# Side-chain swaps in a nanobody against FlgN

The target is the flagellar protein FlgN from an Opitutae bacterium.

Target sequence: MSPEEKAFSVAVDNYETLLQSETQAIVSVELDKLENIIQEKDQVLASVVEARAKLLVDPRDIPELGVTLDRILKIQTRNSQTLTNLIAQNPQDKGDSTTEETSRIRKIRTAYSSQFQSEGKRFKV

Starting nanobody, numbered sequentially along its chain: QVQLQESGGGLVAAGGSLRLSCAASGNISGIRVMGWYRQAPGKERELVASITSDGSTSYADSVKGRFTISRDNAKNTVYLAMASLKPEDTAVYYCAANWAPINSGGRPGPDFKNYWGQGTQVTVSS

The two are predicted to dock like this:
Amino acid sequence: MSPEEKAFSVAVDNYETLLQSETQAIVSVELDKLENIIQEKDQVLASVVEARAKLLVDPRDIPELGVTLDRILKIQTRNSQTLTNLIAQNPQDKGDSTTEETSRIRKIRTAYSSQFQSEGKRFKV
Amino acid sequence: QVQLQESGGGLVAAGGSLRLSCAASGNISGIRVMGWYRQAPGKERELVASITSDGSTSYADSVKGRFTISRDNAKNTVYLAMASLKPEDTAVYYCAANWAPINSGGRPGPDFKNYWGQGTQVTVSS
């Protein structure tokens, strides 16, 4: 692989690791981790895009990388669906800690909705 | 939306020189990287050289010191100067480009596209 292809592969591997951490944080309802992941996602996706911009080949034509990209798209979709379901099932209670959790969940939902739209378009190309 | 037109191929004796040209036309403002691949019969395509829009270059080890890639931004044309040619340099040479629009956030993507020219034959006789 060229240096540019290796750099893209590293960026993609970093993104997959982040998505796996996101899956665990959603399942365990670890809201502080999810907030951190939202911030990291912007940086990691920017790195993937910048590395992609240097490729003279379609990355799906690089051996094994096409499989990795397909796996990432599946994890993205599943995480978005699971998070949406979690937010929809969270009751709207009028308690002190419940009120703060509802506000944080709403903030997370808004951030993920915007990010999901960008991620889907980037990997469909 | 981007067309790549190669020229400059031909037959040359070992030790000789050629210069390939690739003119880009169409929606060229989104071109990020241009470069050259080659494919010999029965072999996979090999990246030969690339040049970014800011002028950074990269070369395959097999051509370092013999080939030079350059860019004329005014003509939207990339050149591959090939010197000290060897029979193993015999191949079809393809111009390639990576293209992406600038989105509203000032970043390239997400609609990346890769373009290829029709190829030009280089034959190095021994």

All structures and outcomes here come from computer prediction, and real binding may differ.

## 1. What does P110A do in CDR3?

Prediction: P110A is neutral, so the starting nanobody remains the working design. The proline rests against target K121 and R122, whereas alanine only grazes K121 and K124. Little is lost along with that packing, which suggests it contributes little at this stage.

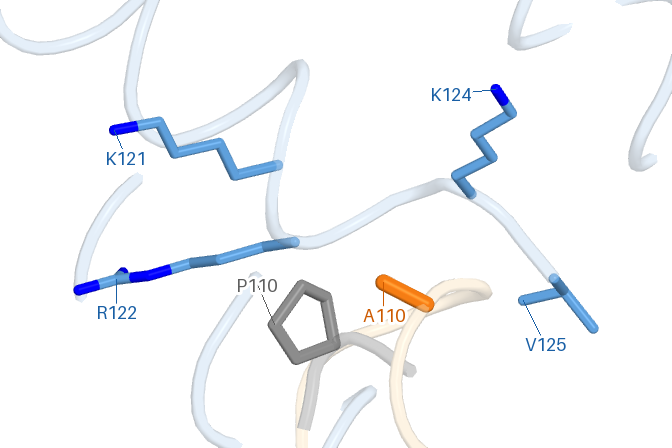
P110A near target K121, R122, K124 and V125, with the old side chain in gray, the new one in orange and target residues in blue. Throughout, dashed lines are the polar contacts of just the one model drawn; a bond that most other predictions lack is treated as absent in the text.

## 2. How does G35A fare in CDR1?

Prediction: G35A is strongly disfavored by the calculation. The glycine lies just within reach of target L56, and with alanine there the nanobody has no reliable placement on the target. Glycine has no side chain, so one possibility is that even a methyl group crowds this spot.

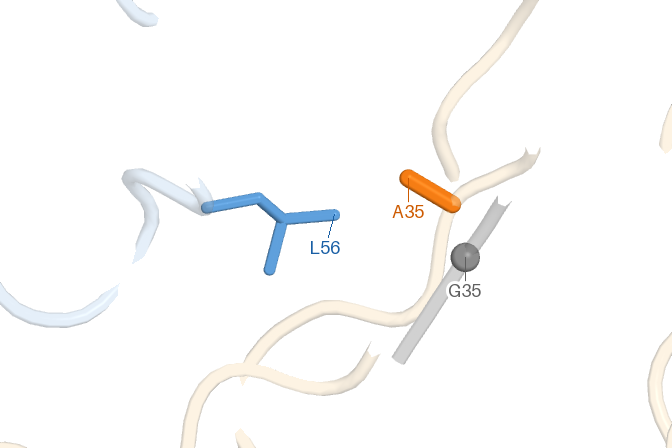
G35A beside target L56.

## 3. What about G35D?

Prediction: G35D makes a much poorer predicted binder. The glycine's light contact with target L56 gives way to a complex too uncertain to interpret. Burying a charge beside a leucine would be costly, but since alanine also fares badly, charge is unlikely to be the whole explanation.

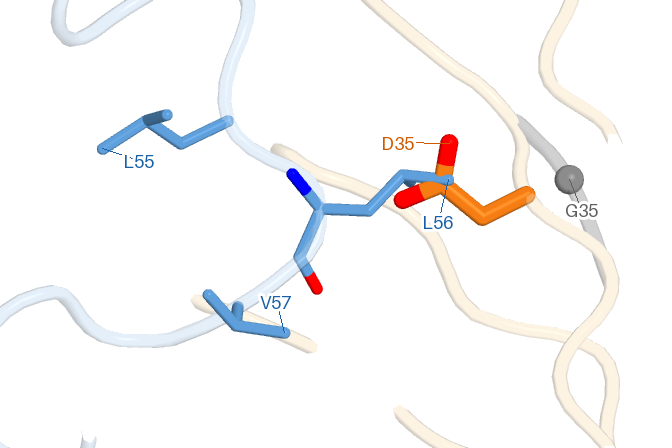
G35D laid onto the earlier design's pose, with target L55, L56 and V57.

## 4. What happens with D111Y in CDR3?

Prediction: D111Y leaves predicted binding about the same and is not kept. Neither the aspartate nor the tyrosine holds a steady contact with the target. An aromatic ring offers plenty of surface, but here it apparently finds nothing to settle against.

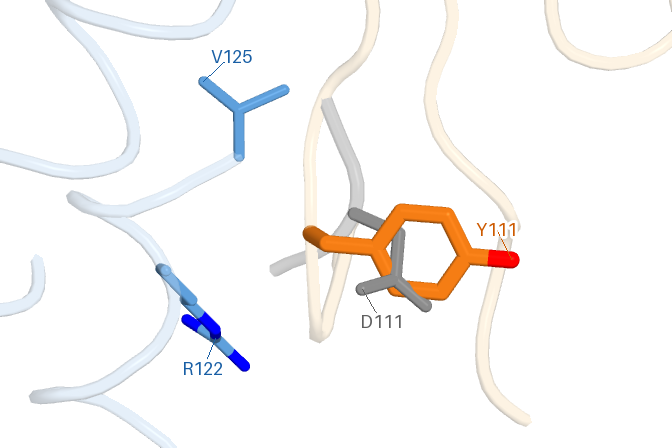
D111Y with target R122 and V125.

## 5. What is the effect of F112L in CDR3?

Prediction: F112L is expected to be deleterious. The phenylalanine lies against V49, R52 and A53 on a target helix, while the leucine variant finds no convincing binding position. Both side chains are hydrophobic, so the breadth and flatness of the ring probably matter for covering this patch.

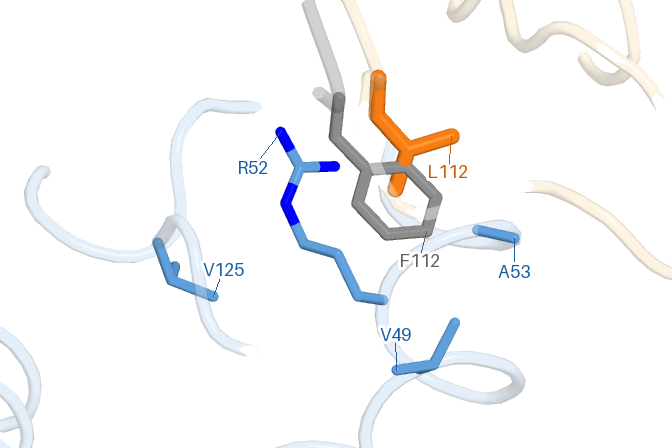
F112L with target V49, R52, A53 and V125.

## 6. How does G35S compare with the working design?

Prediction: The calculation strongly disfavors G35S. Where glycine brushes target L56, serine leaves the model unable to place the nanobody with confidence. A small polar group does no more to preserve the complex than a methyl or a charge, pointing to a need for glycine itself.

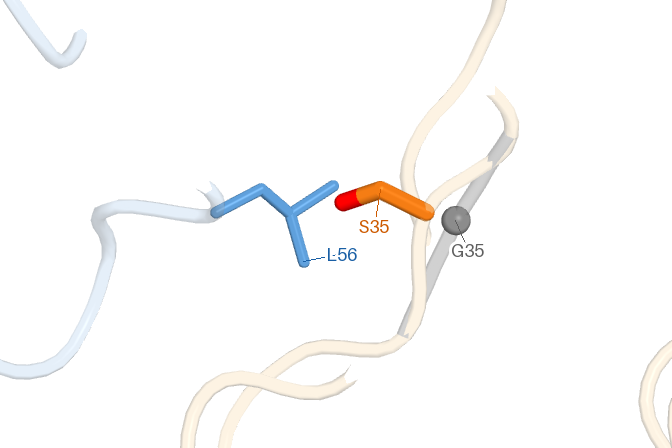
G35S laid onto the earlier design's pose, near target L56.

## 7. What does N98V do in CDR3?

Prediction: N98V is a better predicted binder and joins the working design. The asparagine hydrogen-bonds to the backbone of target R52, A53 and L55, and also leans on L55. Valine gives up those bonds and nestles against A53 and L55. Polar groups must shed water to bond at an interface, so compact hydrophobic contact may be the better bargain here.

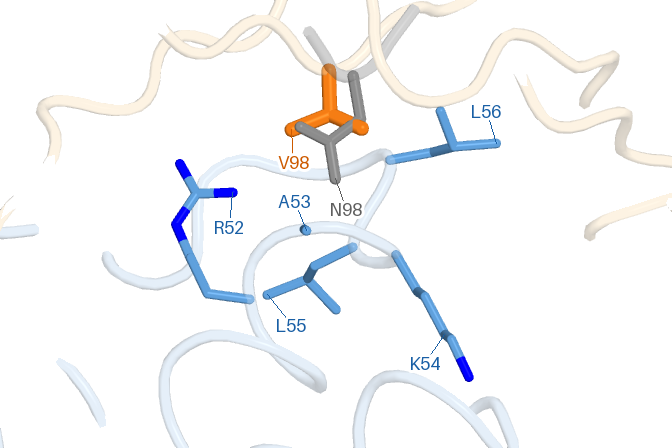
N98V beside target R52 through L56.

## 8. What about V98F at the same position?

Prediction: V98F is predicted to be highly deleterious, and valine stays. Valine fits against target A53 and L55, but phenylalanine yields no dependable arrangement of the two proteins. The likely limit is space: asparagine and valine are both much smaller than this ring.

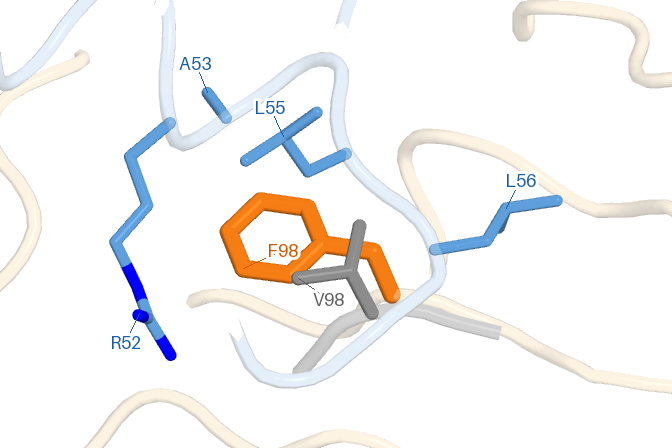
V98F with target R52, A53, L55 and L56.

## 9. How does G35Y fare alongside V98?

Prediction: G35Y is a far poorer predicted binder than the working design. The glycine's faint contact with target L56 is again replaced by an unresolved binding position. Tyrosine can pack well against leucine, but presumably lacks room at a site that rejects even alanine.

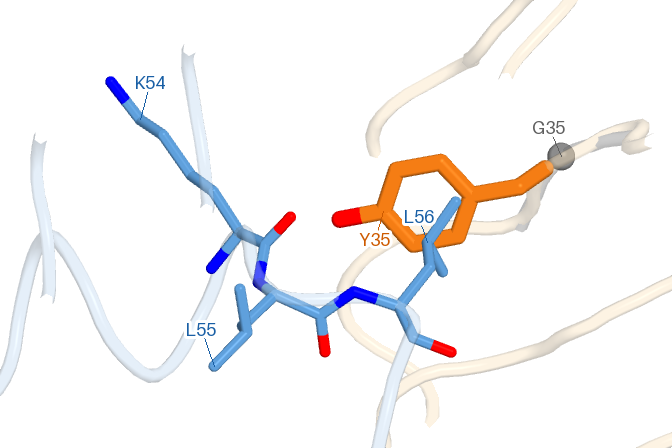
G35Y laid onto the earlier design's pose, with target K54, L55 and L56.

## 10. What happens with R32Y in CDR1?

Prediction: R32Y is disfavored by the calculation. Arginine and tyrosine each just skim target A53. Elsewhere, binder P110 gains packing against target K121, and binder D111 forms a salt bridge with target K124. The contacts do not explain the decline, and they show that an added salt bridge need not signal a better design.

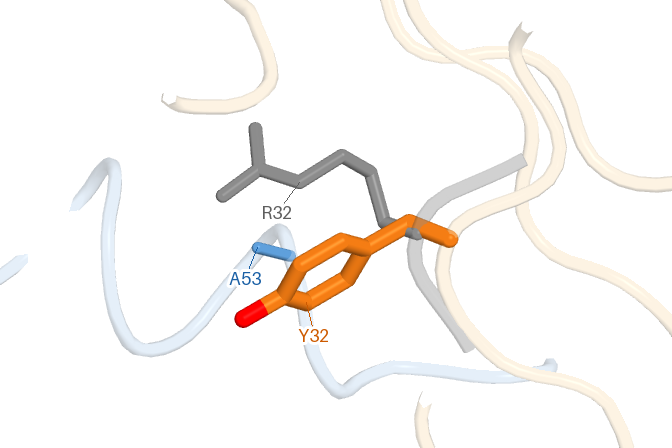
R32Y beside target A53.

## 11. What is the effect of N114I in CDR3?

Prediction: N114I gives a poorer predicted binder. The asparagine hydrogen-bonds to target R52 and to the backbone of the target's L55, L56 and V57 loop, while also resting against V57. Isoleucine keeps only a glancing contact with R52.

Binder L47 picks up target L56, but binder Y37 loses target V57 and binder V98 loses target L55. The amide seems to hold this loop in place, a job that a hydrocarbon side chain cannot take over.

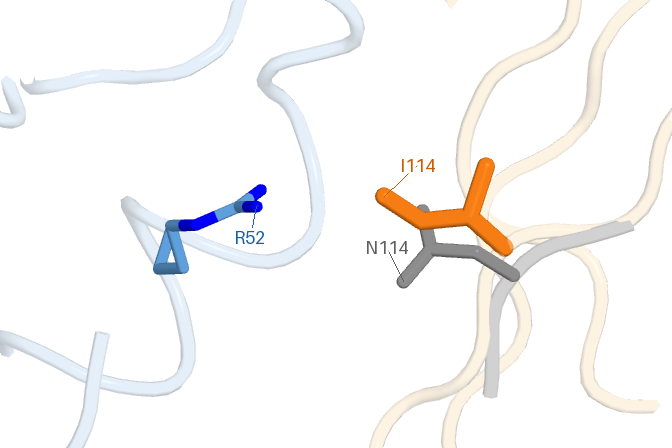
N114I near target R52, with the old binder laid onto the new pose.

## 12. How does G109Y fare in CDR3?

Prediction: G109Y is favored by the calculation and is carried forward with N98V. Glycine scarcely reaches target V49, whereas tyrosine lies across both V48 and V49. Binder P110 also settles onto V49, although binder V98 loses its packing with target L55. The gain plausibly comes from covering more of the helix's hydrophobic surface.

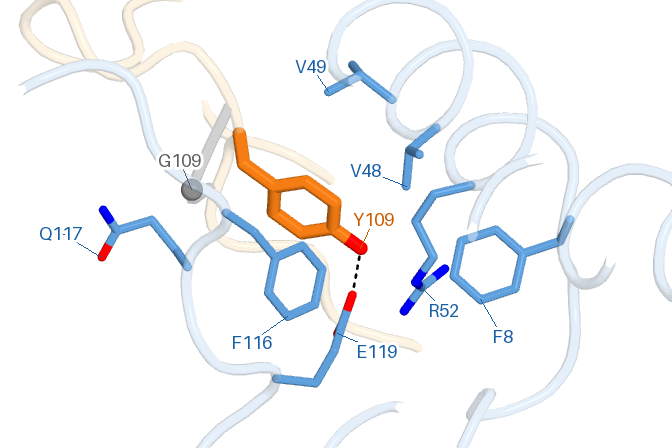
G109Y with target residues including F8, V48, V49 and R52.

## 13. What does P110E do next to Y109?

Prediction: P110E is expected to be deleterious. The proline now sits against target V49, and glutamate trades that contact for one with target K124, while binder V98 regains target L55. Alanine was tolerated here before Y109 arrived, so the cost may reflect either the proline's new role or a poor setting for a negative charge.

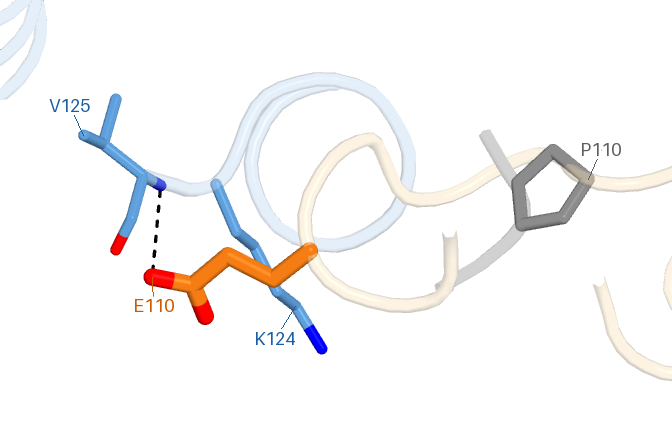
P110E near target K124 and V125, with the old binder laid onto the new pose.

## 14. What about G35N in the current working design?

Prediction: G35N is a much poorer predicted binder. The nanobody adopts a different pose, in which asparagine grazes target A53 in place of the glycine's light touch on L56. As with the other swaps here, a side chain seems incompatible with the original fit, whether through crowding or a change in the nanobody's local shape.

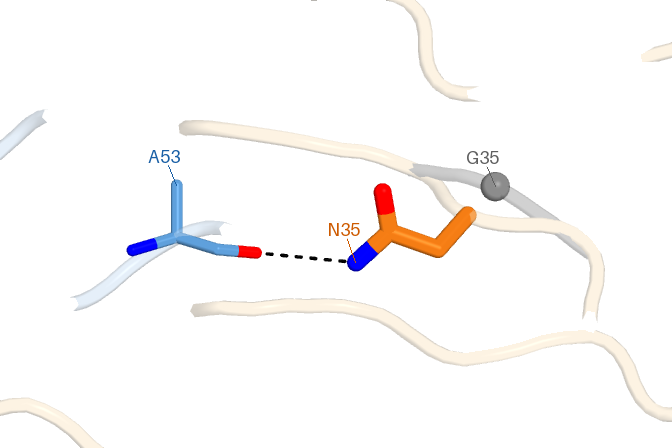
G35N near target A53, with the old binder laid onto the new pose.

## 15. What happens with P108G in CDR3?

Prediction: P108G is neutral in the calculation, and the working design keeps its proline. That proline rests on target L45, while glycine only brushes V49, G120 and K121. Neighboring binder Y109 gains a backbone-to-backbone hydrogen bond with target G120 and packing against target K124. A more flexible loop may be exchanging one set of contacts for another of similar value.

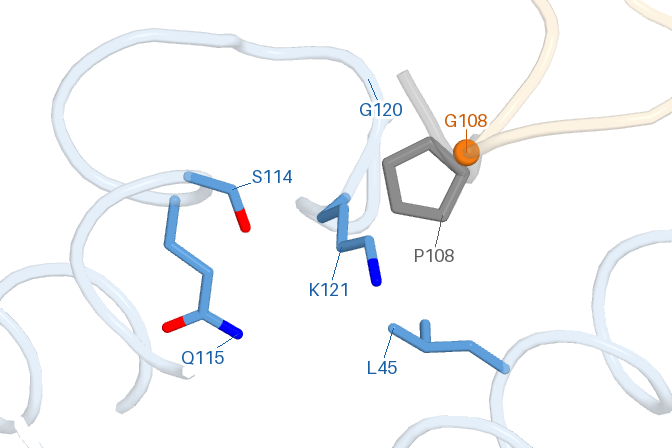
P108G with target residues including L45, G120 and K121.

## 16. How does R32Q fare in CDR1?

Prediction: R32Q is predicted to be strongly deleterious. Glutamine, like arginine, makes only marginal contact with target A53. Binder V33 gains packing with target K54 and binder S58 a hydrogen bond to target E4, but binder Y109 comes away from target V49.

Both swaps tried at position 32 remove a positive charge, which might matter against this acidic target. The local contacts offer no clear explanation.

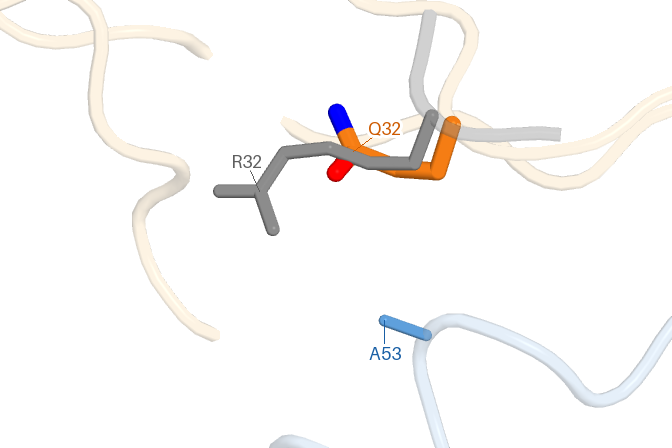
R32Q beside target A53.

## 17. What is the effect of Y109L?

Prediction: Y109L is heavily disfavored by the calculation. Tyrosine covers target V48 and V49, but leucine makes no lasting contact with the target. Binder P110 also loses V49, though binder R32 gains packing against target A53. Taken with the original glycine, this suggests that the position benefits from the reach and flat face of a ring, which hydrophobicity alone does not supply.

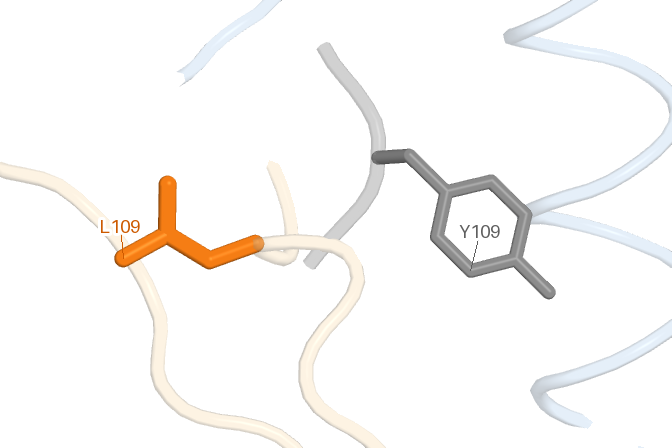
Y109L, with the old binder laid onto the new pose and no target residue close enough to be drawn.

## 18. What does V33A do in CDR1?

Prediction: V33A makes a better predicted binder and is kept. Valine presses against target L56, while alanine only lightly meets A53, K54 and L56. Around it, binder R32 gains packing with target A53, binder S58 hydrogen-bonds to target E4, and binder V98 recovers target L55. The smaller side chain may let the surrounding surface seat more closely.

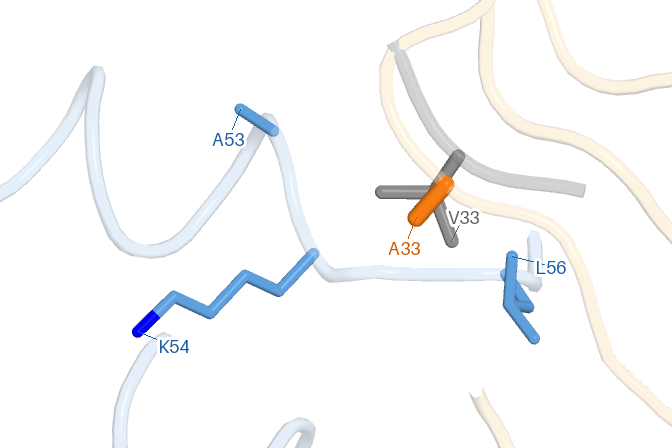
V33A with target A53, K54 and L56.

## The resulting design

The best design overall is V33A+N98V+G109Y. It is a far better predicted binder than the starting nanobody, with moderate confidence in the modelled interface.

Final sequence: QVQLQESGGGLVAAGGSLRLSCAASGNISGIRAMGWYRQAPGKERELVASITSDGSTSYADSVKGRFTISRDNAKNTVYLAMASLKPEDTAVYYCAAVWAPINSGGRPYPDFKNYWGQGTQVTVSS

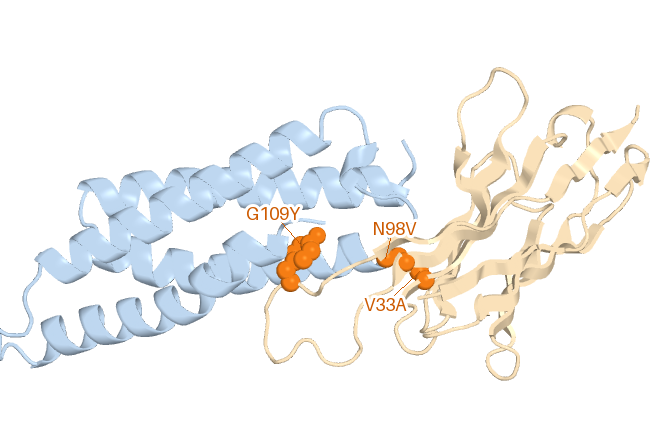
The whole final complex, with the target in pale blue, the binder in pale orange and the side chains that differ from the start as orange spheres.

## What FlgN wants from a binder

The predictions favor aromatic cover for the target helix around V49. Binder F112 lies over V49, R52 and A53, and binder Y109 ends up against V49, R122 and F123. Leucine is a poor substitute for either. Binder P108 and P110 add contacts with target L45 and V49. The former can become glycine with little change, while glutamate is disfavored at the latter.

At the target's L55 to V57 loop, the calculation prefers a mix of compact packing and polar anchoring. Binder position 98 favors valine against L55 and L56 over either asparagine or bulky phenylalanine. Position 114 favors asparagine, which hydrogen-bonds to target R52 and the loop backbone, over isoleucine.

In CDR1, the predictions favor alanine at 33, glycine at 35 and arginine at 32, though the reason for the arginine is unclear. Binder Y37 completes the interface by meeting target L56 and E5, with binder L47, T52 and S58 contacting target S2, K54 and E4 respectively. Those four binder positions are untested.

Above all, the predictions argue against adding a side chain at binder position 35, placing a large ring at 98, or replacing the rings at 109 and 112 with leucine.